# Fitting a minibinder to an archaeal ArsR-type domain

A surface built largely from helices offers a partner few easy handholds, because most of its backbone hydrogen bonds are already satisfied. The site considered here, on an HTH arsR-type domain-containing protein from Halobacteria, combines exposed nonpolar side chains with charged loops. A binder has to cover the former without stranding the latter away from water.

Target sequence: MATTQAPDEEAYADGTPIVELLGDSARVKLLSVFAGKRSREFTISELAENAGISRKSVYNHVDELVEFGVAQPIEAGSGTRYRTAETAVAQKLFELDGVTLQRLVE

Starting 69-residue minibinder: QRKIDYEKEVRNLKVEGNLVSFIVEGIQYRVLITEAGINVFPAGNPDISIRHKMDLARFALKEYRKAKQ

A model of the two together, with the target as the first chain:
Amino acid sequence: MATTQAPDEEAYADGTPIVELLGDSARVKLLSVFAGKRSREFTISELAENAGISRKSVYNHVDELVEFGVAQPIEAGSGTRYRTAETAVAQKLFELDGVTLQRLVE
Amino acid sequence: QRKIDYEKEVRNLKVEGNLVSFIVEGIQYRVLITEAGINVFPAGNPDISIRHKMDLARFALKEYRKAKQ
């Protein structure tokens, strides 16, 4: 029998407040990473790992999150990285994450 | 991330107003508990699992409530 998942291979996004609130689509999983890890810069591969989605899915969605002001690209010598943007949209997303977290842990 | 026994591993626990702070595994955490929600800091450094983050939040909320009794 082949298993596709080991016990310790859960992605960060699995079970986040944002995913629990809005559903577990690839886009929402990626959104939840930016909501919960504001101080971190990510490569595409790190985003895929944290969101629990394929690199292709990250490519398909990340530009939209940049356009909405959730994420911002950072150019580096080895390629583009991403971090949570410094916008009102990103701030409100962060706050939504916090109030939803409170509801989940109460 | 490994399971943490907070009763044995937490150091320097303080509850100051809406802020619960403590050290575990050498990392200073600050958990802000307000009407605007619960925020765990540092918010993405270190790179912890959501399970661990939620455990930090639960621990902090428990201590916060004890302090407000």

All structures and binding effects described here came from computation rather than experiment. Each step altered the parent sequence, meaning the best design so far. Residues belong to the binder unless identified as the target's.

In the starting model, the binder's fourth strand lay against target F94, G98, L101 and Q102. Its helix reached from target Y12 to V105 and E106, and the connecting loop met target K37 and R40.

## S to F at position 49, I to A at position 50

This variant underperformed the starting design in silico and had no reliable bound pose. Loop residue S49 had grazed target Y12, while helical I50 had packed against target Y12 and T16. Alanine may have left a gap, or phenylalanine may have crowded the site.

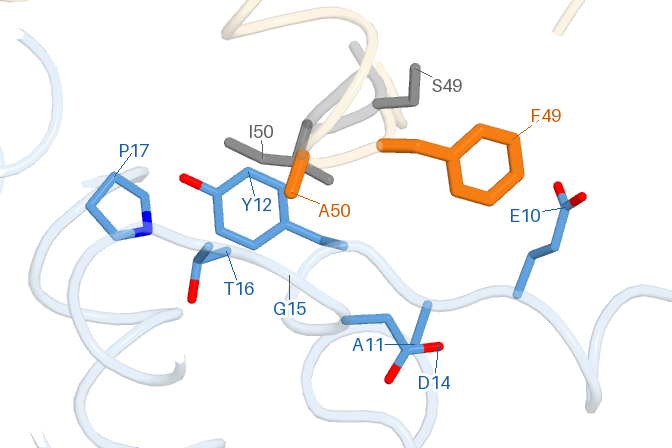
I50A and S49F near target Y12 and T16, with old side chains gray, new ones orange and target residues blue. Throughout, dashed lines are the polar contacts of just the one model drawn; the discussion ignores those that don't recur across predictions.

## K to P at position 53, A to G at 57, L to V at 61

The design underperformed severely in silico and could not be placed with confidence. K53 had hydrogen-bonded to target Y12 and the backbone of target G36, while A57 and L61 had rested on target V105 and E106. All three replacements favor helices less, so the binding helix itself may have suffered.

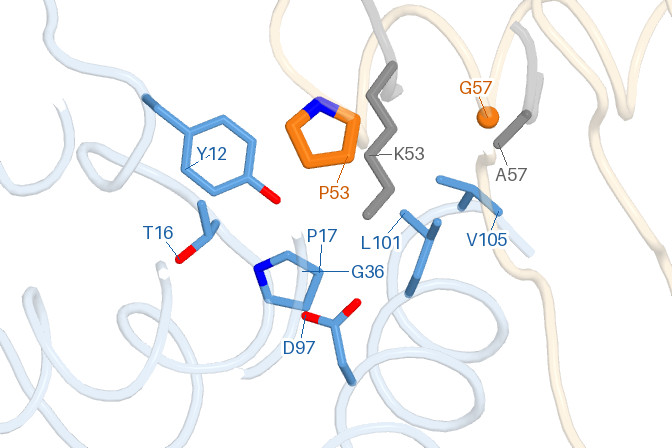
K53P and A57G with target Y12, G36 and V105.

## I to A at position 38, I to Y at 48, M to Q at 54

These changes underperformed by a wide margin, leaving the pose uncertain. Strand residue I38 had covered target L101 and Q102, helical M54 had lain on target V105, and loop residue I48 had brushed target Y12 and K37. Shrinking one nonpolar contact and making another polar probably weakened the packing.

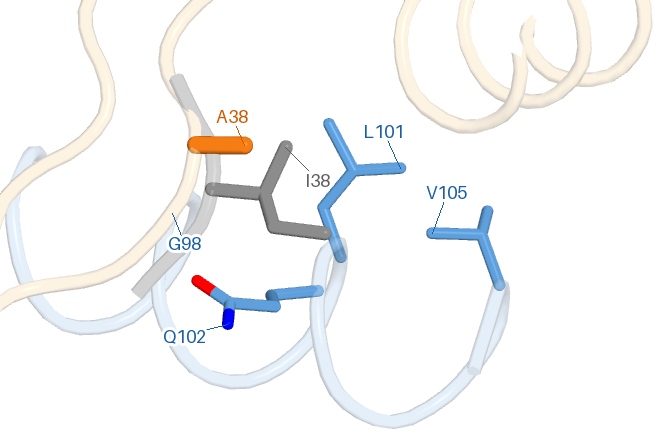
I38A facing target G98, L101 and Q102.

## I to V at position 38, D to E at position 47

The variant matched the parent sequence in silico and was not retained. Valine preserved both the backbone hydrogen bond to target G98 and the packing on target L101 and Q102. Glutamate lost the salt bridges from D47 to target K37 and R40, while R65 gained packing on target E106. Those bridges thus appeared dispensable in this setting.

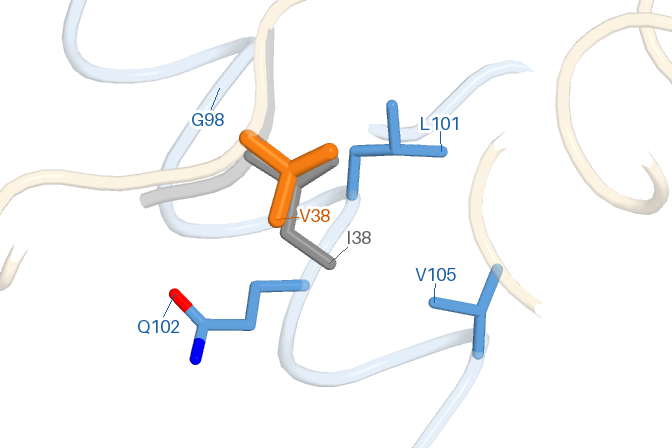
I38V beside target G98, L101 and Q102.

## D to K at position 47, R to K at position 51

This pair underperformed in silico, with no dependable pose. Helical R51 had lacked a steady contact, so the likelier cause was the charge reversal, which would set lysine against the positive target K37 and R40.

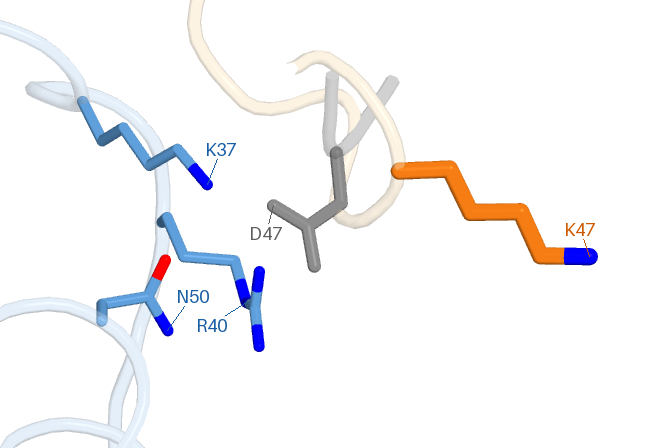
D47K near target K37 and R40.

## N to V at position 39, R to K at 51, R to H at 65

Performance was essentially level, and the parent sequence stayed. On the strand, valine packed on target F94 as asparagine had. Position 51 remained unengaged, and histidine gave up the helix's salt bridge to target E106. The tolerance of K51 here strengthened the suspicion against K47.

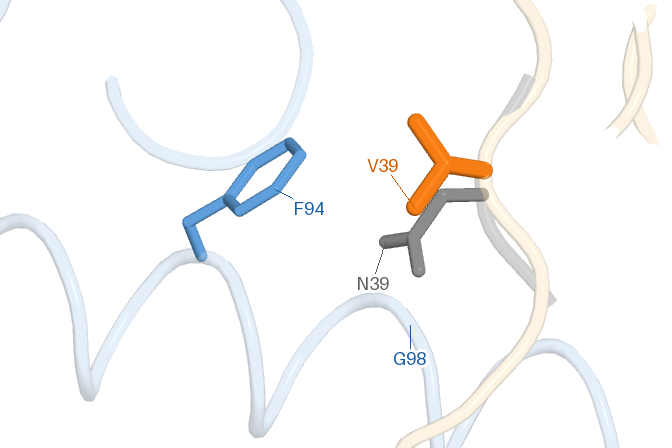
N39V beside target F94 and G98.

## E to W at position 35, K to N at 53, R to K at 58

In silico, the combination underperformed badly and yielded no convincing complex. Loop residue E35 had only skimmed target V99, and helical R58 had packed on target V105. Asparagine was perhaps too short to replace the hydrogen bonds of K53, although the bulky tryptophan or the loss of arginine could also have mattered.

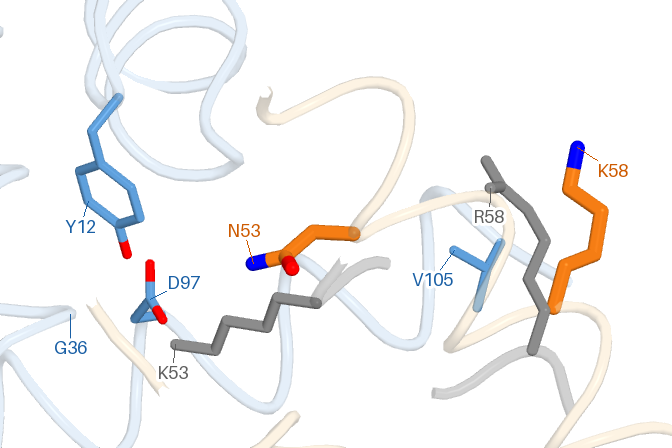
K53N and R58K with target Y12, G36 and V105.

## D to L at position 47, R to F at position 51

The variant greatly underperformed, and its placement was unresolved. Leucine could not pair with target K37 and R40, but glutamate had lost those bridges harmlessly. Putting two hydrophobic groups in polar surroundings was a more plausible cost.

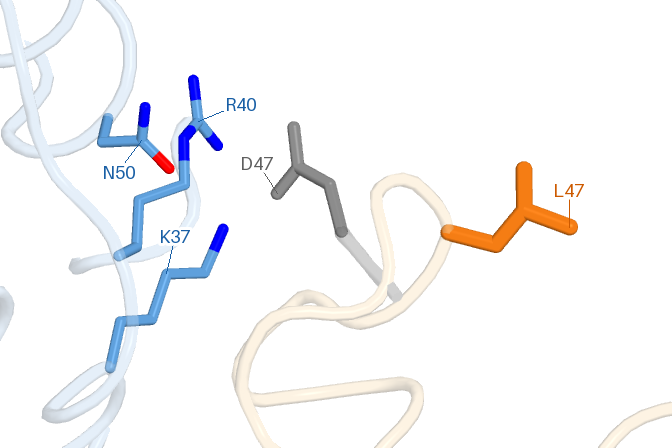
D47L, laid onto the parent's pose, near target K37 and R40.

## E to K at position 35, R to L at position 65

This design tied with the parent sequence and was set aside. Both the glancing contact with target V99 and the salt bridge to target E106 disappeared. An exposed ion pair competes with water, which may explain why R65 again proved replaceable.

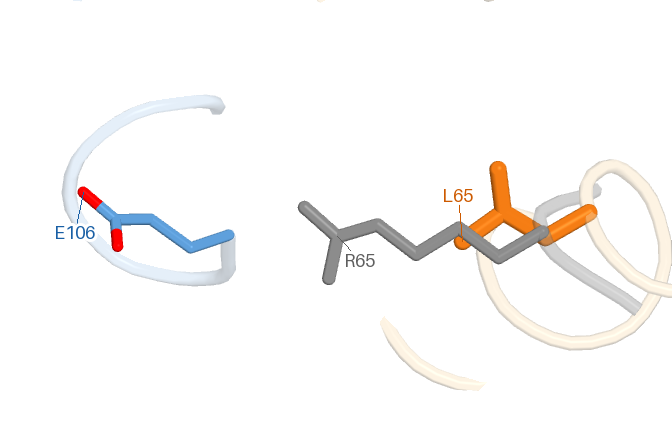
R65L near target E106.

## G to I at position 37, A to L at 43, I to L at 50

The three changes underperformed heavily, with no trustworthy pose. In the loops, G37 had lain close to target G98, V99 and Q102, and A43 to target residues 36 to 38. Larger side chains may not have fitted there, and leucine may have matched target Y12 and T16 less well than I50.

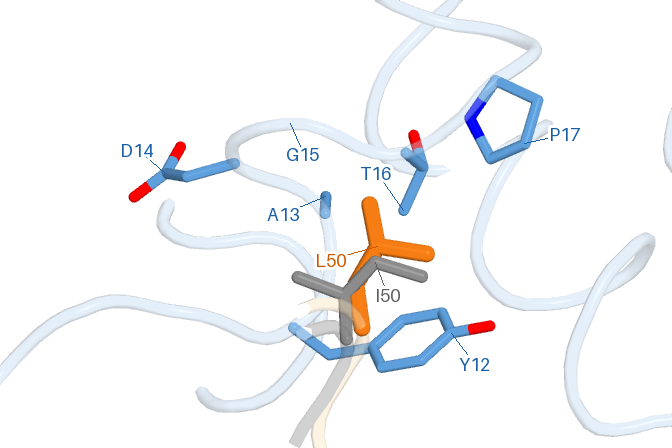
I50L, laid onto the parent's pose, beside target Y12 and T16.

## I to F at position 38, K to Q at 53, L to V at 61

Here the design underperformed sharply and found no settled position. An aromatic ring may have overfilled the space beside target L101 and Q102. However, K53's hydrogen bonding and L61's packing on target E106 were also at stake, so the blame could not be divided.

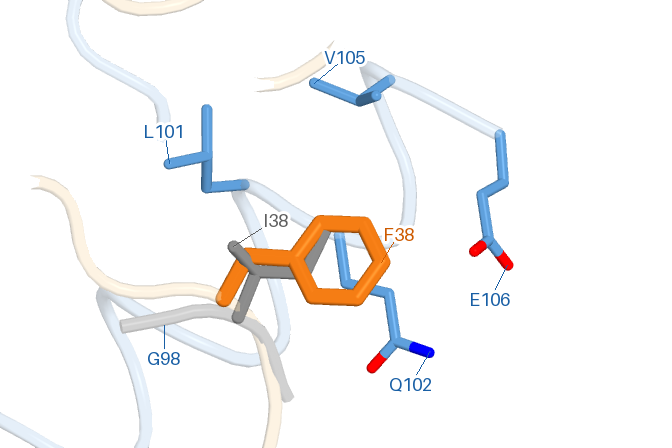
I38F facing target G98, L101 and Q102.

## N to H at position 18, E to D at position 35

The pair outperformed the parent sequence in silico, and both changes were carried forward. Loop position 18 made no steady target contact before or after, and D35 grazed target V99 just as E35 had. The contacts did not explain the gain.

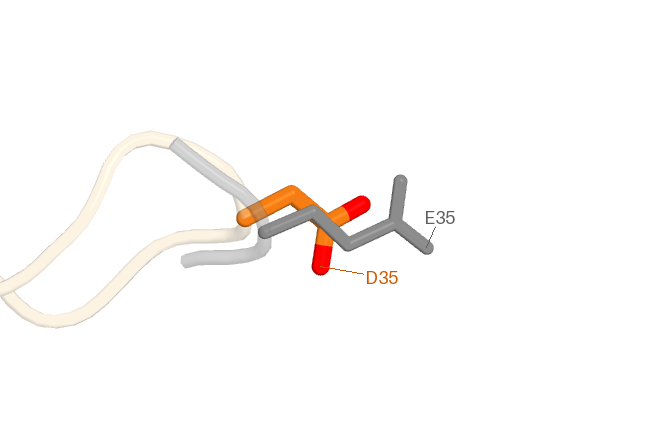
E35D, with no target residue close enough to be drawn.

## R to K at position 51, K to D at 53, M to L at 54

The variant underperformed its new parent by a large margin. K51 gained a salt bridge to target E10, and L54 added target L101 to methionine's contacts with target L104 and V105. D53, however, merely brushed target Y12 and lost both of lysine's hydrogen bonds. That loss, with a reversal of charge, probably outweighed the new contacts.

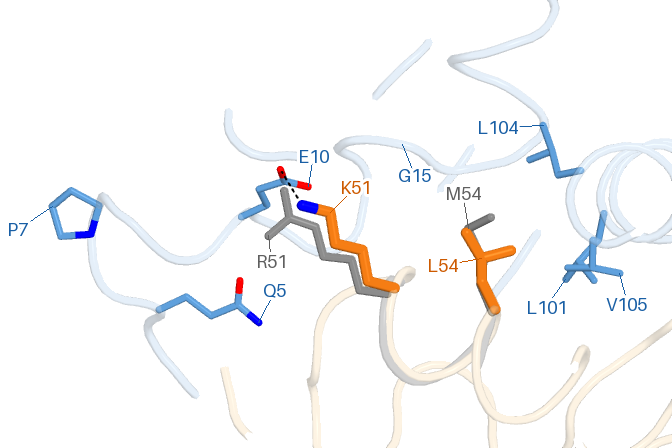
M54L and R51K with target E10, L101, L104 and V105.

## I to H at position 50, R to L at position 58

Without a credible pose, this design underperformed markedly. I50 had fitted against target Y12, G15 and T16, where a flat, polar ring may have been a poor substitute. Leucine also displaced the long arginine that had lain on target V105.

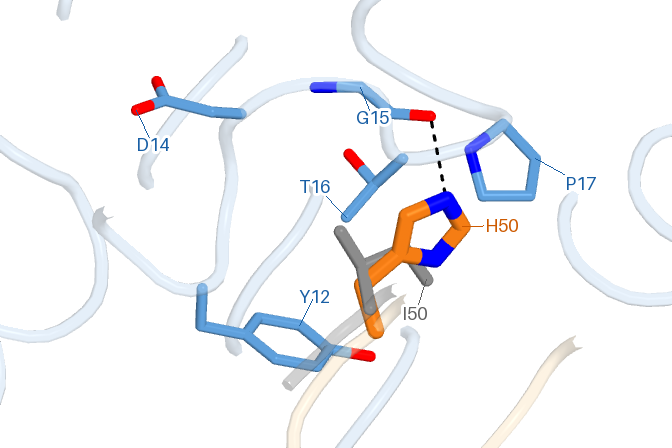
I50H beside target Y12, G15 and T16.

## Q to L at position 1, R to Y at position 65

These changes underperformed in silico. The N-terminal residue had no steady target contact in either form, and tyrosine kept only a light touch on target E106. Because histidine and leucine had lost the same salt bridge without penalty, the contacts left this decline unexplained.

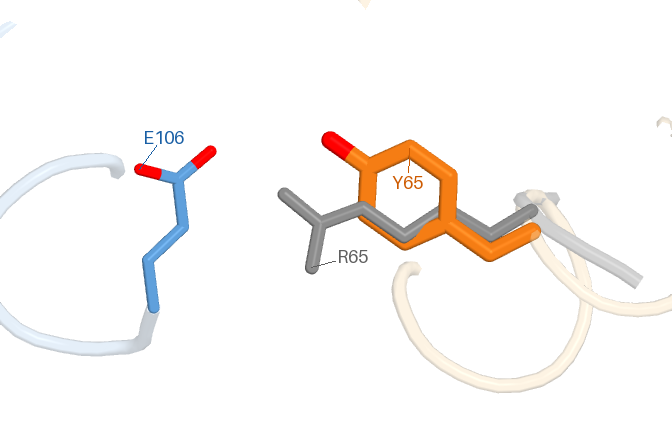
R65Y near target E106.

## T to D at position 34, A to G at 36, N to H at 39

The variant outperformed the parent sequence decisively in silico, and all three changes were kept. In the loop, A36 had only skimmed target E95, G98 and V99, whereas G36 formed a backbone-to-backbone hydrogen bond with target V99. H39 kept the packing on target F94, hydrogen-bonded to its backbone and also covered target G98. D34, like threonine, just grazed target Q102.

Glycine's flexibility may have let the loop settle closer, while histidine offered both a flat face and a hydrogen-bonding group. No change was tested alone.

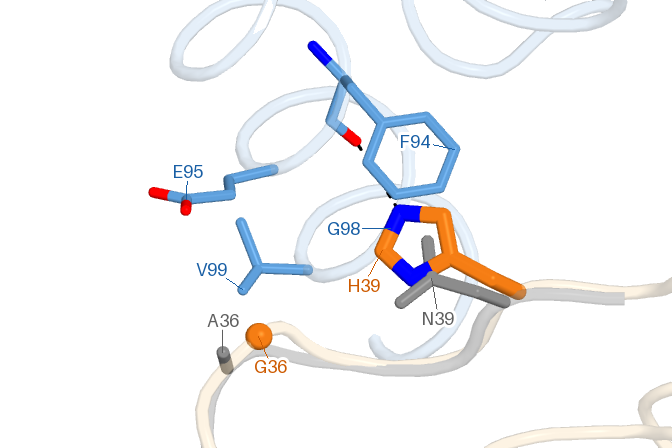
N39H and A36G with target F94, E95, G98 and V99.

## F to H at position 41, K to A at position 53

This pair underperformed in silico and was dropped. Strand residue 41 lost its packing on target F94, and alanine could not hydrogen-bond to target Y12. A57 and L61 also lost contact with target L101 and E106, while N45 gained packing on target R40, suggesting that the binder had shifted.

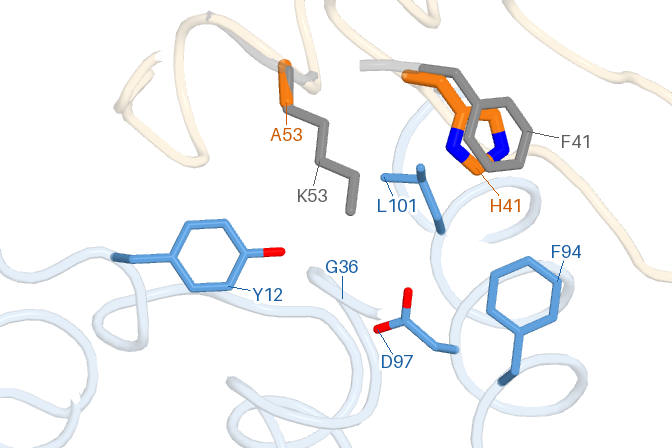
K53A and F41H with target Y12, G36 and F94.

## The resulting design

The best design carried H18, D34, D35, G36 and H39. It far outperformed the start in silico, and its interface was modelled with confidence.

Final sequence: QRKIDYEKEVRNLKVEGHLVSFIVEGIQYRVLIDDGGIHVFPAGNPDISIRHKMDLARFALKEYRKAKQ

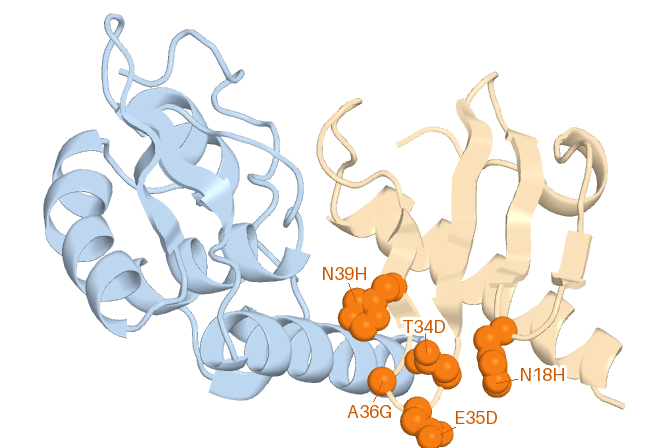
The final complex, with the target pale blue, the binder pale orange and side chains that differ from the start as orange spheres.

## What the target asks of a binder

The predictions favored a close fit along the target helix running through F94, G98 and V99. Glycine at binder position 36 and histidine at 39 both hydrogen-bonded to its backbone. Position 38 suited isoleucine or valine against target L101 and Q102, and F41 supplied aromatic packing on target F94.

On the binder helix, the models favored I50 against target Y12, G15 and T16, with the long, positive K53 reaching target Y12. Every variant replacing either residue underperformed, though always alongside other changes. M54, A57, R58 and L61 covered the stretch from target L101 to E106.

Salt bridges appeared less decisive. An acidic residue at 47 suited the neighborhood of target K37 and R40, while the bridge from R65 to target E106 was optional. R51 paired with target E10 in the final model.

The predictions argued against positive or hydrophobic residues at 47, alanine or phenylalanine at 38, added bulk at 37 and 43, and helix breakers along the binding face. Since these changes came in combinations, each warning remains an inference.